Student: Which surface of this H-type lectin domain-containing protein, from an unclassified Brevibacillus, does the minibinder cover?

Target: MEMKTDFISFGSYSGDGPRTASKHIVFGSNVLKATAILTGTDFGFSPKKDQHLGMVNIKVDATTPDNSNIVTVTATLGVRDWSGSWDDKYEGNIYFAVIAELV

Starting binder: SKRFRFRFNFGKLSSKDEKELLERYKEAIEEFRDMAKSADPDEREQLETILETMQVSFASLAKFLE

Structure prediction before any mutation:
């Protein structure tokens, strides 16, 4: 069993809904099976005095092709306040661990 | 003005013992759950959503170790 830790960064964004991003995690030999687990996060958005966190969406997932030493981690981040009427931007990081069994 | 910012991190998850890794992740979930209970009511629902993601991760880890 091998474990690697990393993170995926999401830059400032002011659109609706969650975003996804991916990162390749390279192992020393082919991967028999793998999973990704959430190990932390930080996120925030452009402040105003009475801003409230309205919704947060965080996901992590791992995929690996047959006969590959690469695990692709896909993270989801979405943050929205409940006022909704102003040009708030959000940003953040999703921290994860990939656990893999190698050949 | 102040920016809203949320942050947490489990610290170091490092174990070669599969059973110990699963137990330590479960402990991290319980620590987060206790923190969420102490949060302001306005934030608690959102912290519980993060807790759901951690529980999915725990299930994925348990399945990986089968």

Tutor: Mostly strands. The binder's strand pairs with target T39 to F45, while its helices cover target I37, L38, V56, I58 and I99. All structures and binding effects here, however plausible, are computed rather than measured.

Student: Binder R3 and R5 form salt bridges with target E91, R5 also with D42. Binder E18 touches target M1, and L61 meets I37 and I99. Is R3->Y + R5->W + E18->L + L61->A a gain-of-affinity change?

Tutor: No, it reduces predicted affinity. Both aromatics and the leucine find contacts, but the salt bridges vanish and alanine hardly reaches the target. Either loss could matter.

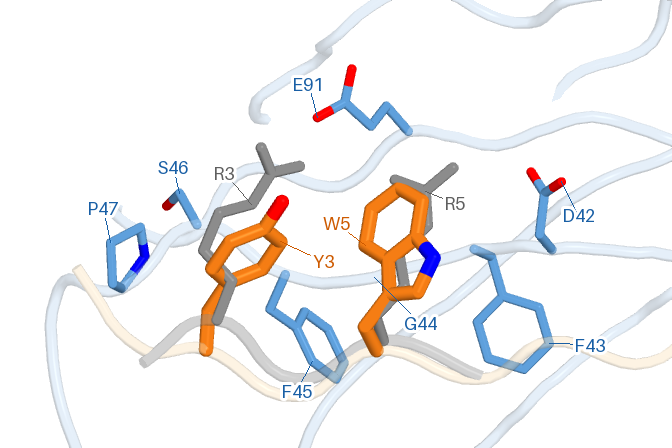
R5->W and R3->Y near target D42, P47 and E91, with old side chains gray, new ones orange and target residues blue. Only one of the repeated predictions is pictured each time, with dashes for its possible hydrogen bonds; some don't hold up in repeat predictions, and the text doesn't count them.

Student: Binder F6 and I50 contact target F43, Q46 bonds to the target backbone at L53 and G54, and F64 covers target K33 to T35 and I99 to E101. Does F6->L + Q46->N + I50->S + F64->Y improve complementarity?

Tutor: No, predicted binding worsens sharply, with no reliable placement. Shorter side chains may leave gaps, and serine is polar for a greasy site, but no edit is isolated.

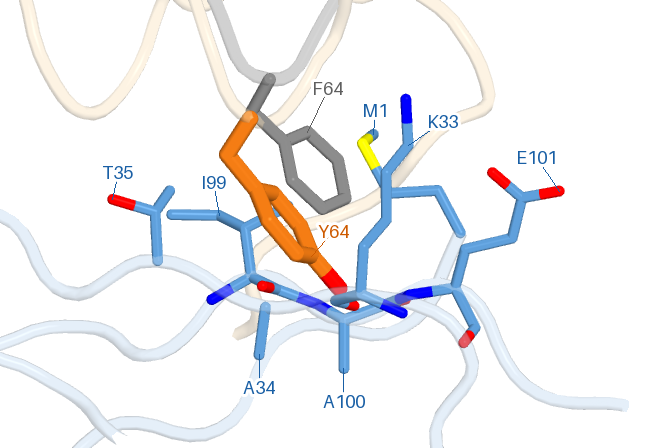
F64->Y laid onto the earlier pose, near target K33, T35 and I99.

Student: Binder F10 pairs with target T39. Judge F6->A + F10->I + I50->M + F64->A, which also revisits those F43 and I99 contacts: does binding drop?

Tutor: Yes, steeply in the prediction. Backbone pairing survives, but methionine misses target F43 and A64 retains only target I99. Lost nonpolar packing is a likely cost.

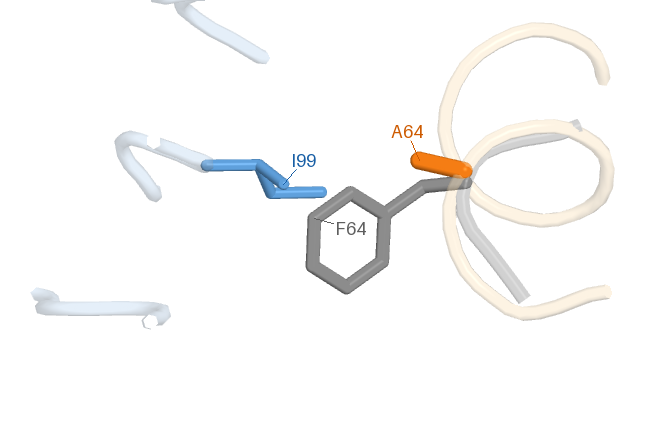
F64->A beside target I99, with the old binder laid onto the new pose.

Student: Binder R3 reaches target E91, while F4, F6 and F10 pair with target F45, F43 and T39. True or false: R3->K + F4->L + F6->Q + F10->Y weakens binding.

Tutor: True, it is predicted to be weaker. Lysine keeps the salt bridge, but those backbone pairings disappear and Q6 bonds to target T41 instead, suggesting a slipped strand.

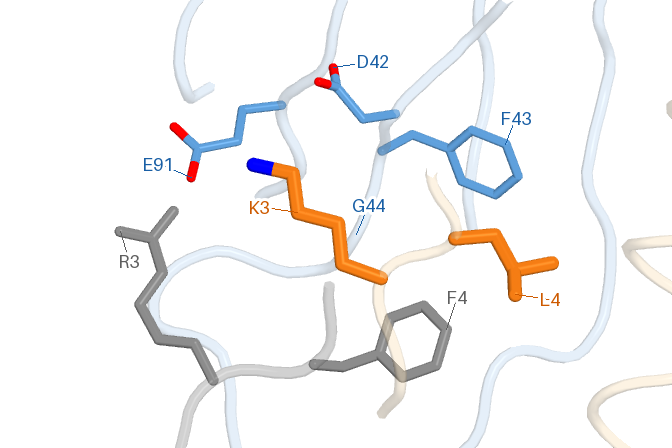
R3->K and F4->L near target F43 and E91, with the old binder laid onto the new pose.

Student: Binder F6 pairs with target F43, L13 grazes M3, T49 meets V56, and F64 spans M1 to E101 at the neighbouring chain ends. Should F6->P + L13->I + T49->L + F64->H go into affinity maturation?

Tutor: No, it seems to undermine modelled binding badly. Proline lacks the backbone NH for strand pairing, which probably explains that lost bond. Histidine also covers less, although L49 adds target M55.

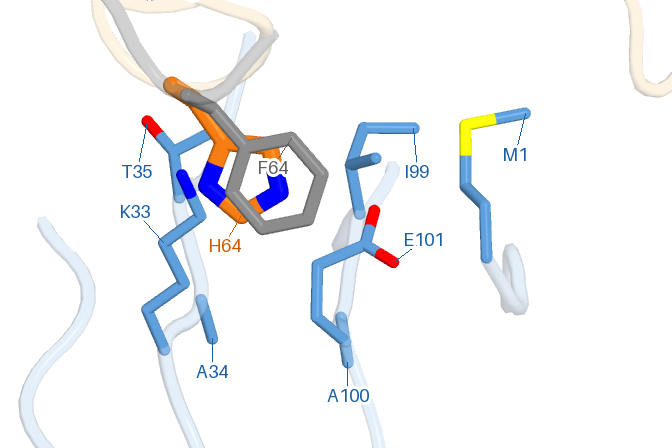
F64->H near target K33, T35 and I99.

Student: Binder F6 packs against target T41 and F43, F8 pairs with target T41, and binder E43 has no lasting contact. Is F6->I + F8->W + E43->V a gain-of-affinity change?

Tutor: Yes, predicted affinity improves, and this becomes the parent sequence. Tryptophan spreads over target L38 to T41 and hydrogen-bonds to T41. Isoleucine, a good strand former, keeps the pairing with target F43 and adds a bond to T41. Both plausibly help; valine makes no lasting contact.

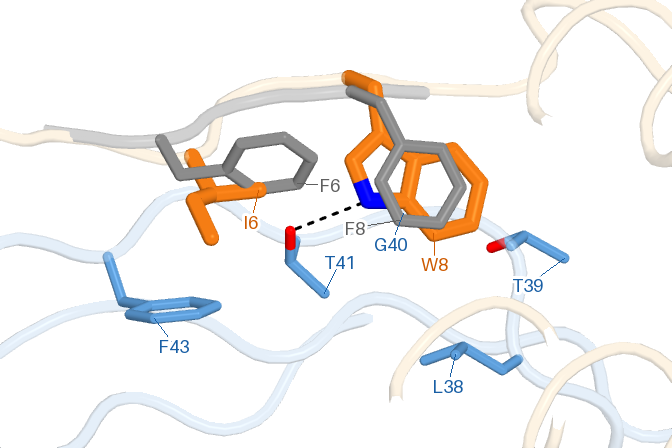
F8->W and F6->I along target L38 to T41 and F43.

Student: Binder R3 bridges to target E91, W8 has that broad contact, and T53 touches target L38 and bonds to I58's backbone. Does R3->H + W8->F + T53->D improve complementarity?

Tutor: No, computed binding worsens greatly. The bridge goes, phenylalanine covers less, and aspartate loses the bond. A charge beside those nonpolar residues is probably costly.

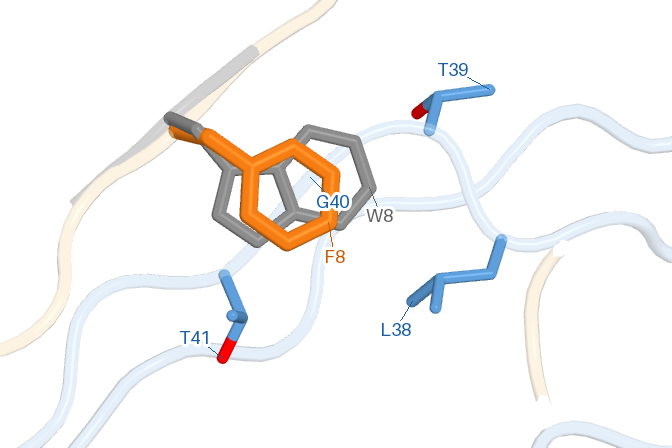
W8->F beside target L38 to T41.

Student: Binder R7 bridges to target D42, and Y25 touches target I37 and bonds to L38's backbone. The binder's own D42 brushes target L53. Judge R7->Q + Y25->N + D42->L: does binding drop?

Tutor: Yes, predicted binding plunges, and no dependable complex emerges. Glutamine lacks the charge and asparagine the ring's reach, so either may contribute.

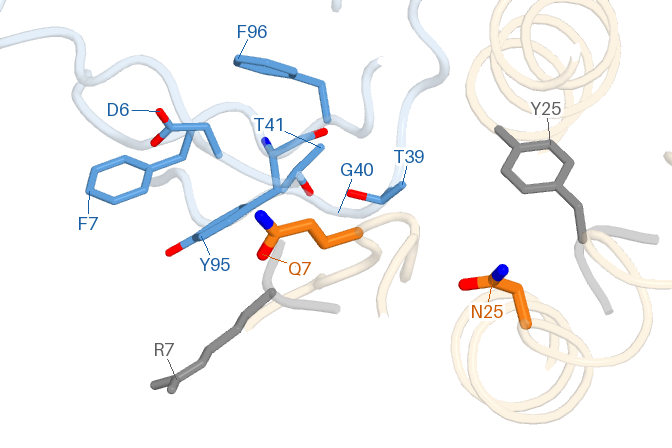
R7->Q and Y25->N laid onto the earlier pose, near target T39 to T41 and Y95.

Student: Binder S1 skims target P47, R5 bridges to target D42 and E91, and F64 covers the patch around target I99. True or false: S1->G + R5->E + F64->A weakens binding.

Tutor: True, it is expected to be far weaker, with an uncertain arrangement. Glutamate would face the target's acids, while alanine would strip away broad packing.

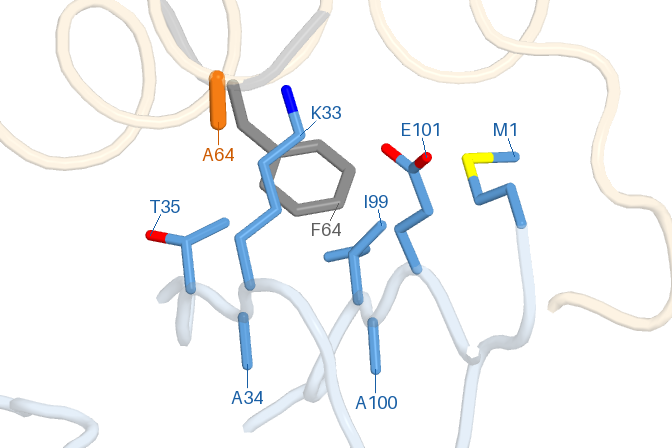
F64->A laid onto the earlier pose, near target K33, T35 and I99.

Student: Binder R3 reaches target E91, Q46 bonds to target G54's backbone, and S60 grazes target T35. Should R3->M + Q46->H + S60->Y go into affinity maturation?

Tutor: No, it seems to lower predicted binding. Methionine and histidine both touch target F45, but the salt bridge and hydrogen bond go, and tyrosine adds little. The new packing apparently cannot compensate.

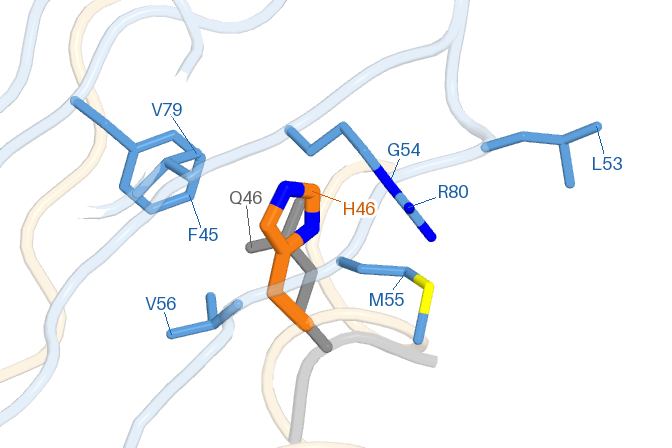
Q46->H near target F45 and G54 to V56.

Student: Binder R3 meets target E91, W8 and F10 pair with target T41 and T39, and T53 touches target L38. Is R3->W + W8->S + F10->S + T53->S a gain-of-affinity change?

Tutor: No, modelled affinity falls. The binder shifts: W3 now pairs with target T41, while S8 and S10 move to target M3 and T5. The large side chains may have helped fix the strand's register.

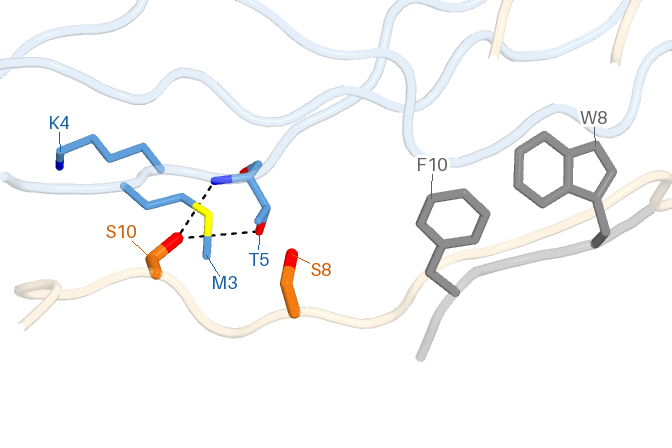
W8->S and F10->S near target M3 to T5, with the old binder laid onto the new pose.

Student: Binder R5 bridges to the target's acids, I6 and F10 pair with target F43 and T39, and Y25 rests on target I37. Does R5->Q + I6->E + F10->V + Y25->V improve complementarity?

Tutor: No, predicted binding is much worse, without a trustworthy structure. Removing a positive charge and adding a negative one near target D42 may contribute, as may losing tyrosine's hydroxyl.

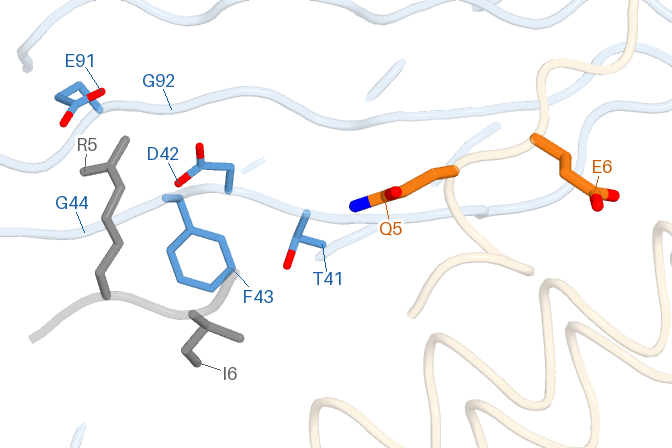
R5->Q and I6->E laid onto the earlier pose, near target D42, F43 and E91.

Student: Binder F10 contacts target T39, L13 contacts M3, and F64 the I99 patch. Judge F10->Y + L13->N + F64->M: does binding drop?

Tutor: Yes, heavily in the prediction. Methionine keeps most of the patch, but Y10 and N13 disengage and the binder shifts. Their added polarity might unsettle that loop.

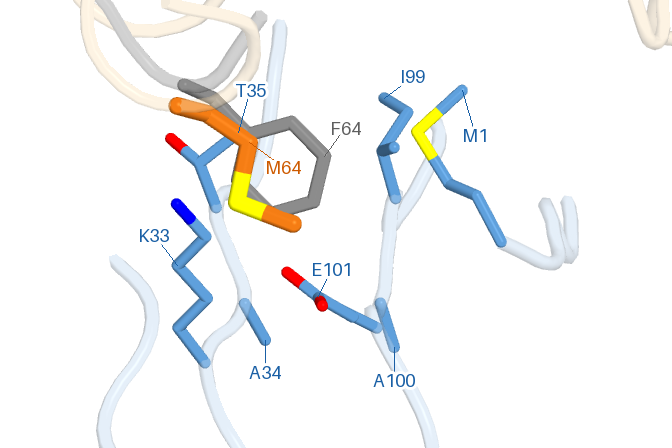
F64->M near target K33, T35 and I99.

Student: Binder R3 bridges to target E91, N9 grazes Y95, F10 pairs with T39, and binder E45 has no stable partner. True or false: R3->S + N9->R + F10->L + E45->I weakens binding.

Tutor: False, it is predicted to be stronger and becomes the parent sequence. Serine hydrogen-bonds to target H52, arginine lies against Y95, isoleucine meets W82, and leucine keeps the T39 pairing. These added contacts may outweigh the lost bridge, though credit cannot be divided.

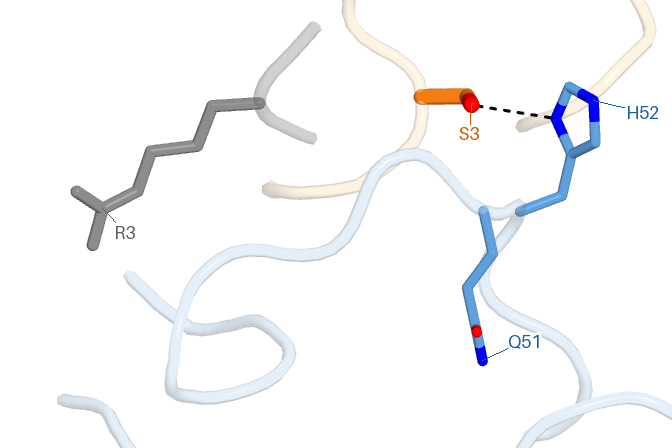
R3->S near target Q51 and H52, with the old binder laid onto the new pose.

Student: Binder R7 bridges to target D42, R9 touches target Y95, binder D42 touches target H52, and S60 skims target T35. Should R7->Q + R9->H + D42->E + S60->V go into affinity maturation?

Tutor: No, it seems to damage computed binding severely. Histidine keeps target Y95 and valine finds I37, but glutamate leaves H52 and the binder moves. Losing R7's salt bridge is one plausible cause.

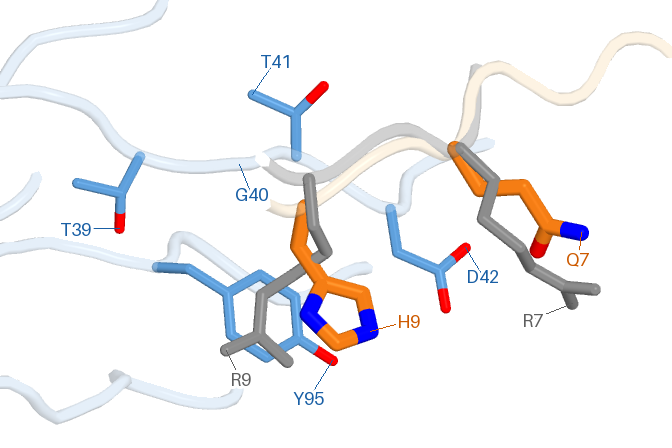
R9->H and R7->Q near target D42 and Y95.

Student: Binder R5 bridges to target D42 and E91, L21 touches M1, and T49 touches V56. Is R5->I + L21->W + T49->I a gain-of-affinity change?

Tutor: No, predicted affinity falls a long way. Tryptophan reaches target M3 and I99, and I49 keeps V56. But I5 now pairs with target F43, and both R5's and R7's bridges are gone, suggesting a strand out of register.

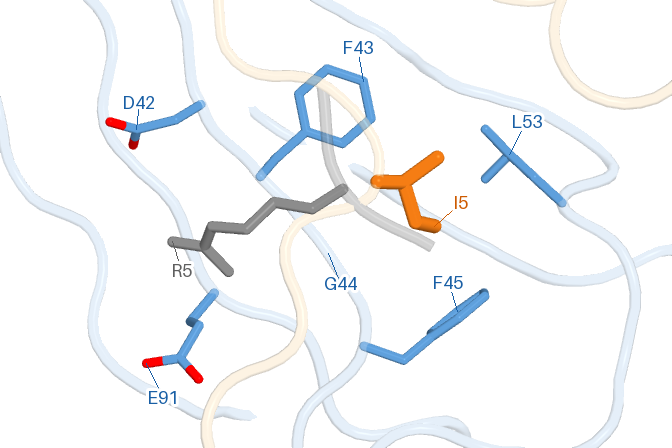
R5->I near target D42 to F45 and E91.

Student: Binder E18 touches target M1, binder D42 touches target H52, and L61 sits on target I37 and I99. Does E18->D + D42->F + L61->A improve complementarity?

Tutor: No, modelled binding worsens. Phenylalanine keeps target H52, but binder I45 loses target W82. Aspartate and alanine fall short of their partners, probably loosening the helices' fit.

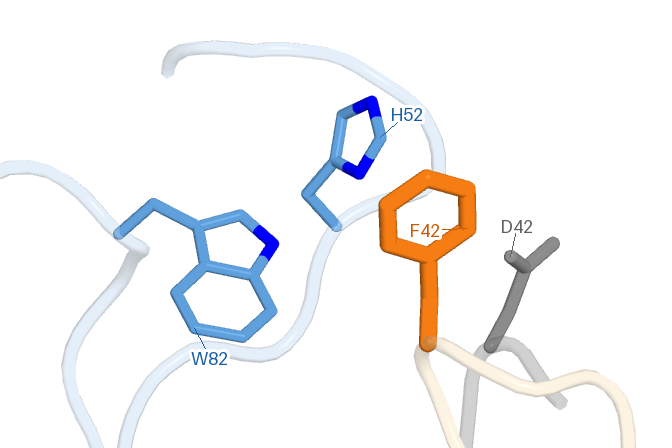
D42->F near target H52 and W82.

Student: Binder K2 has no lasting contact, F4 now only brushes the target around F45, and T49 touches target V56. Judge K2->P + F4->P + T49->A: does binding drop?

Tutor: No, predicted binding holds about steady, so the parent sequence stays. P2 touches target K49, P4 is free, and alanine keeps V56. Binder I6 loses its backbone bonds while S1 and R5 gain others, so the contacts do not fully explain the tie.

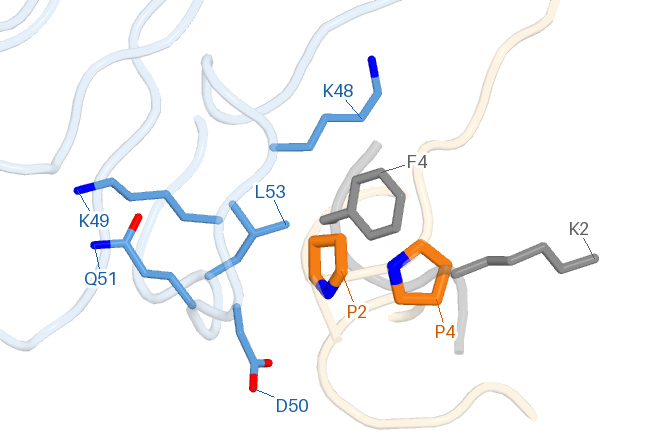
F4->P and K2->P near target K48 to Q51 and L53.

Student: Which design is best overall?

Tutor: The one carrying F6->I + F8->W + E43->V and R3->S + N9->R + F10->L + E45->I. It has a confidently modelled interface and better predicted binding than the start.

Final binder: SKSFRIRWRLGKLSSKDEKELLERYKEAIEEFRDMAKSADPDVRIQLETILETMQVSFASLAKFLE

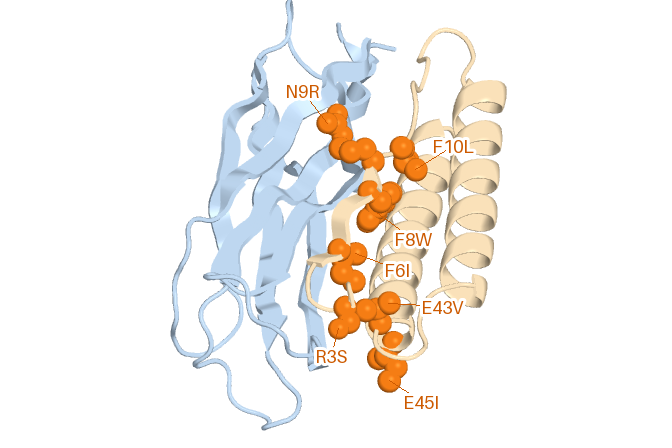
The final complex, with target pale blue, binder pale orange and side chains differing from the start as orange spheres.

Student: What does this target want from a binder?

Tutor: The predictions favor a strand paired along target T39 to F43, with isoleucine at binder position 6, tryptophan at 8 and a nonpolar residue such as leucine at 10. Arginines at 5 and 7 complement the acidic patch of target D42 and E91. On the binder's helices, I50, L61 and F64 supply nonpolar bulk, while Y25, Q46 and T53 hydrogen-bond to the target backbone. Binder S3, R9 and I45 extend the rim to target H52, Y95 and W82.

The predictions disfavor removing the arginines at 5 and 7, proline at 6, acids at 5, 6 or 53, and alanine at 61 or 64. Since edits come in groups, each single-position preference remains an inference.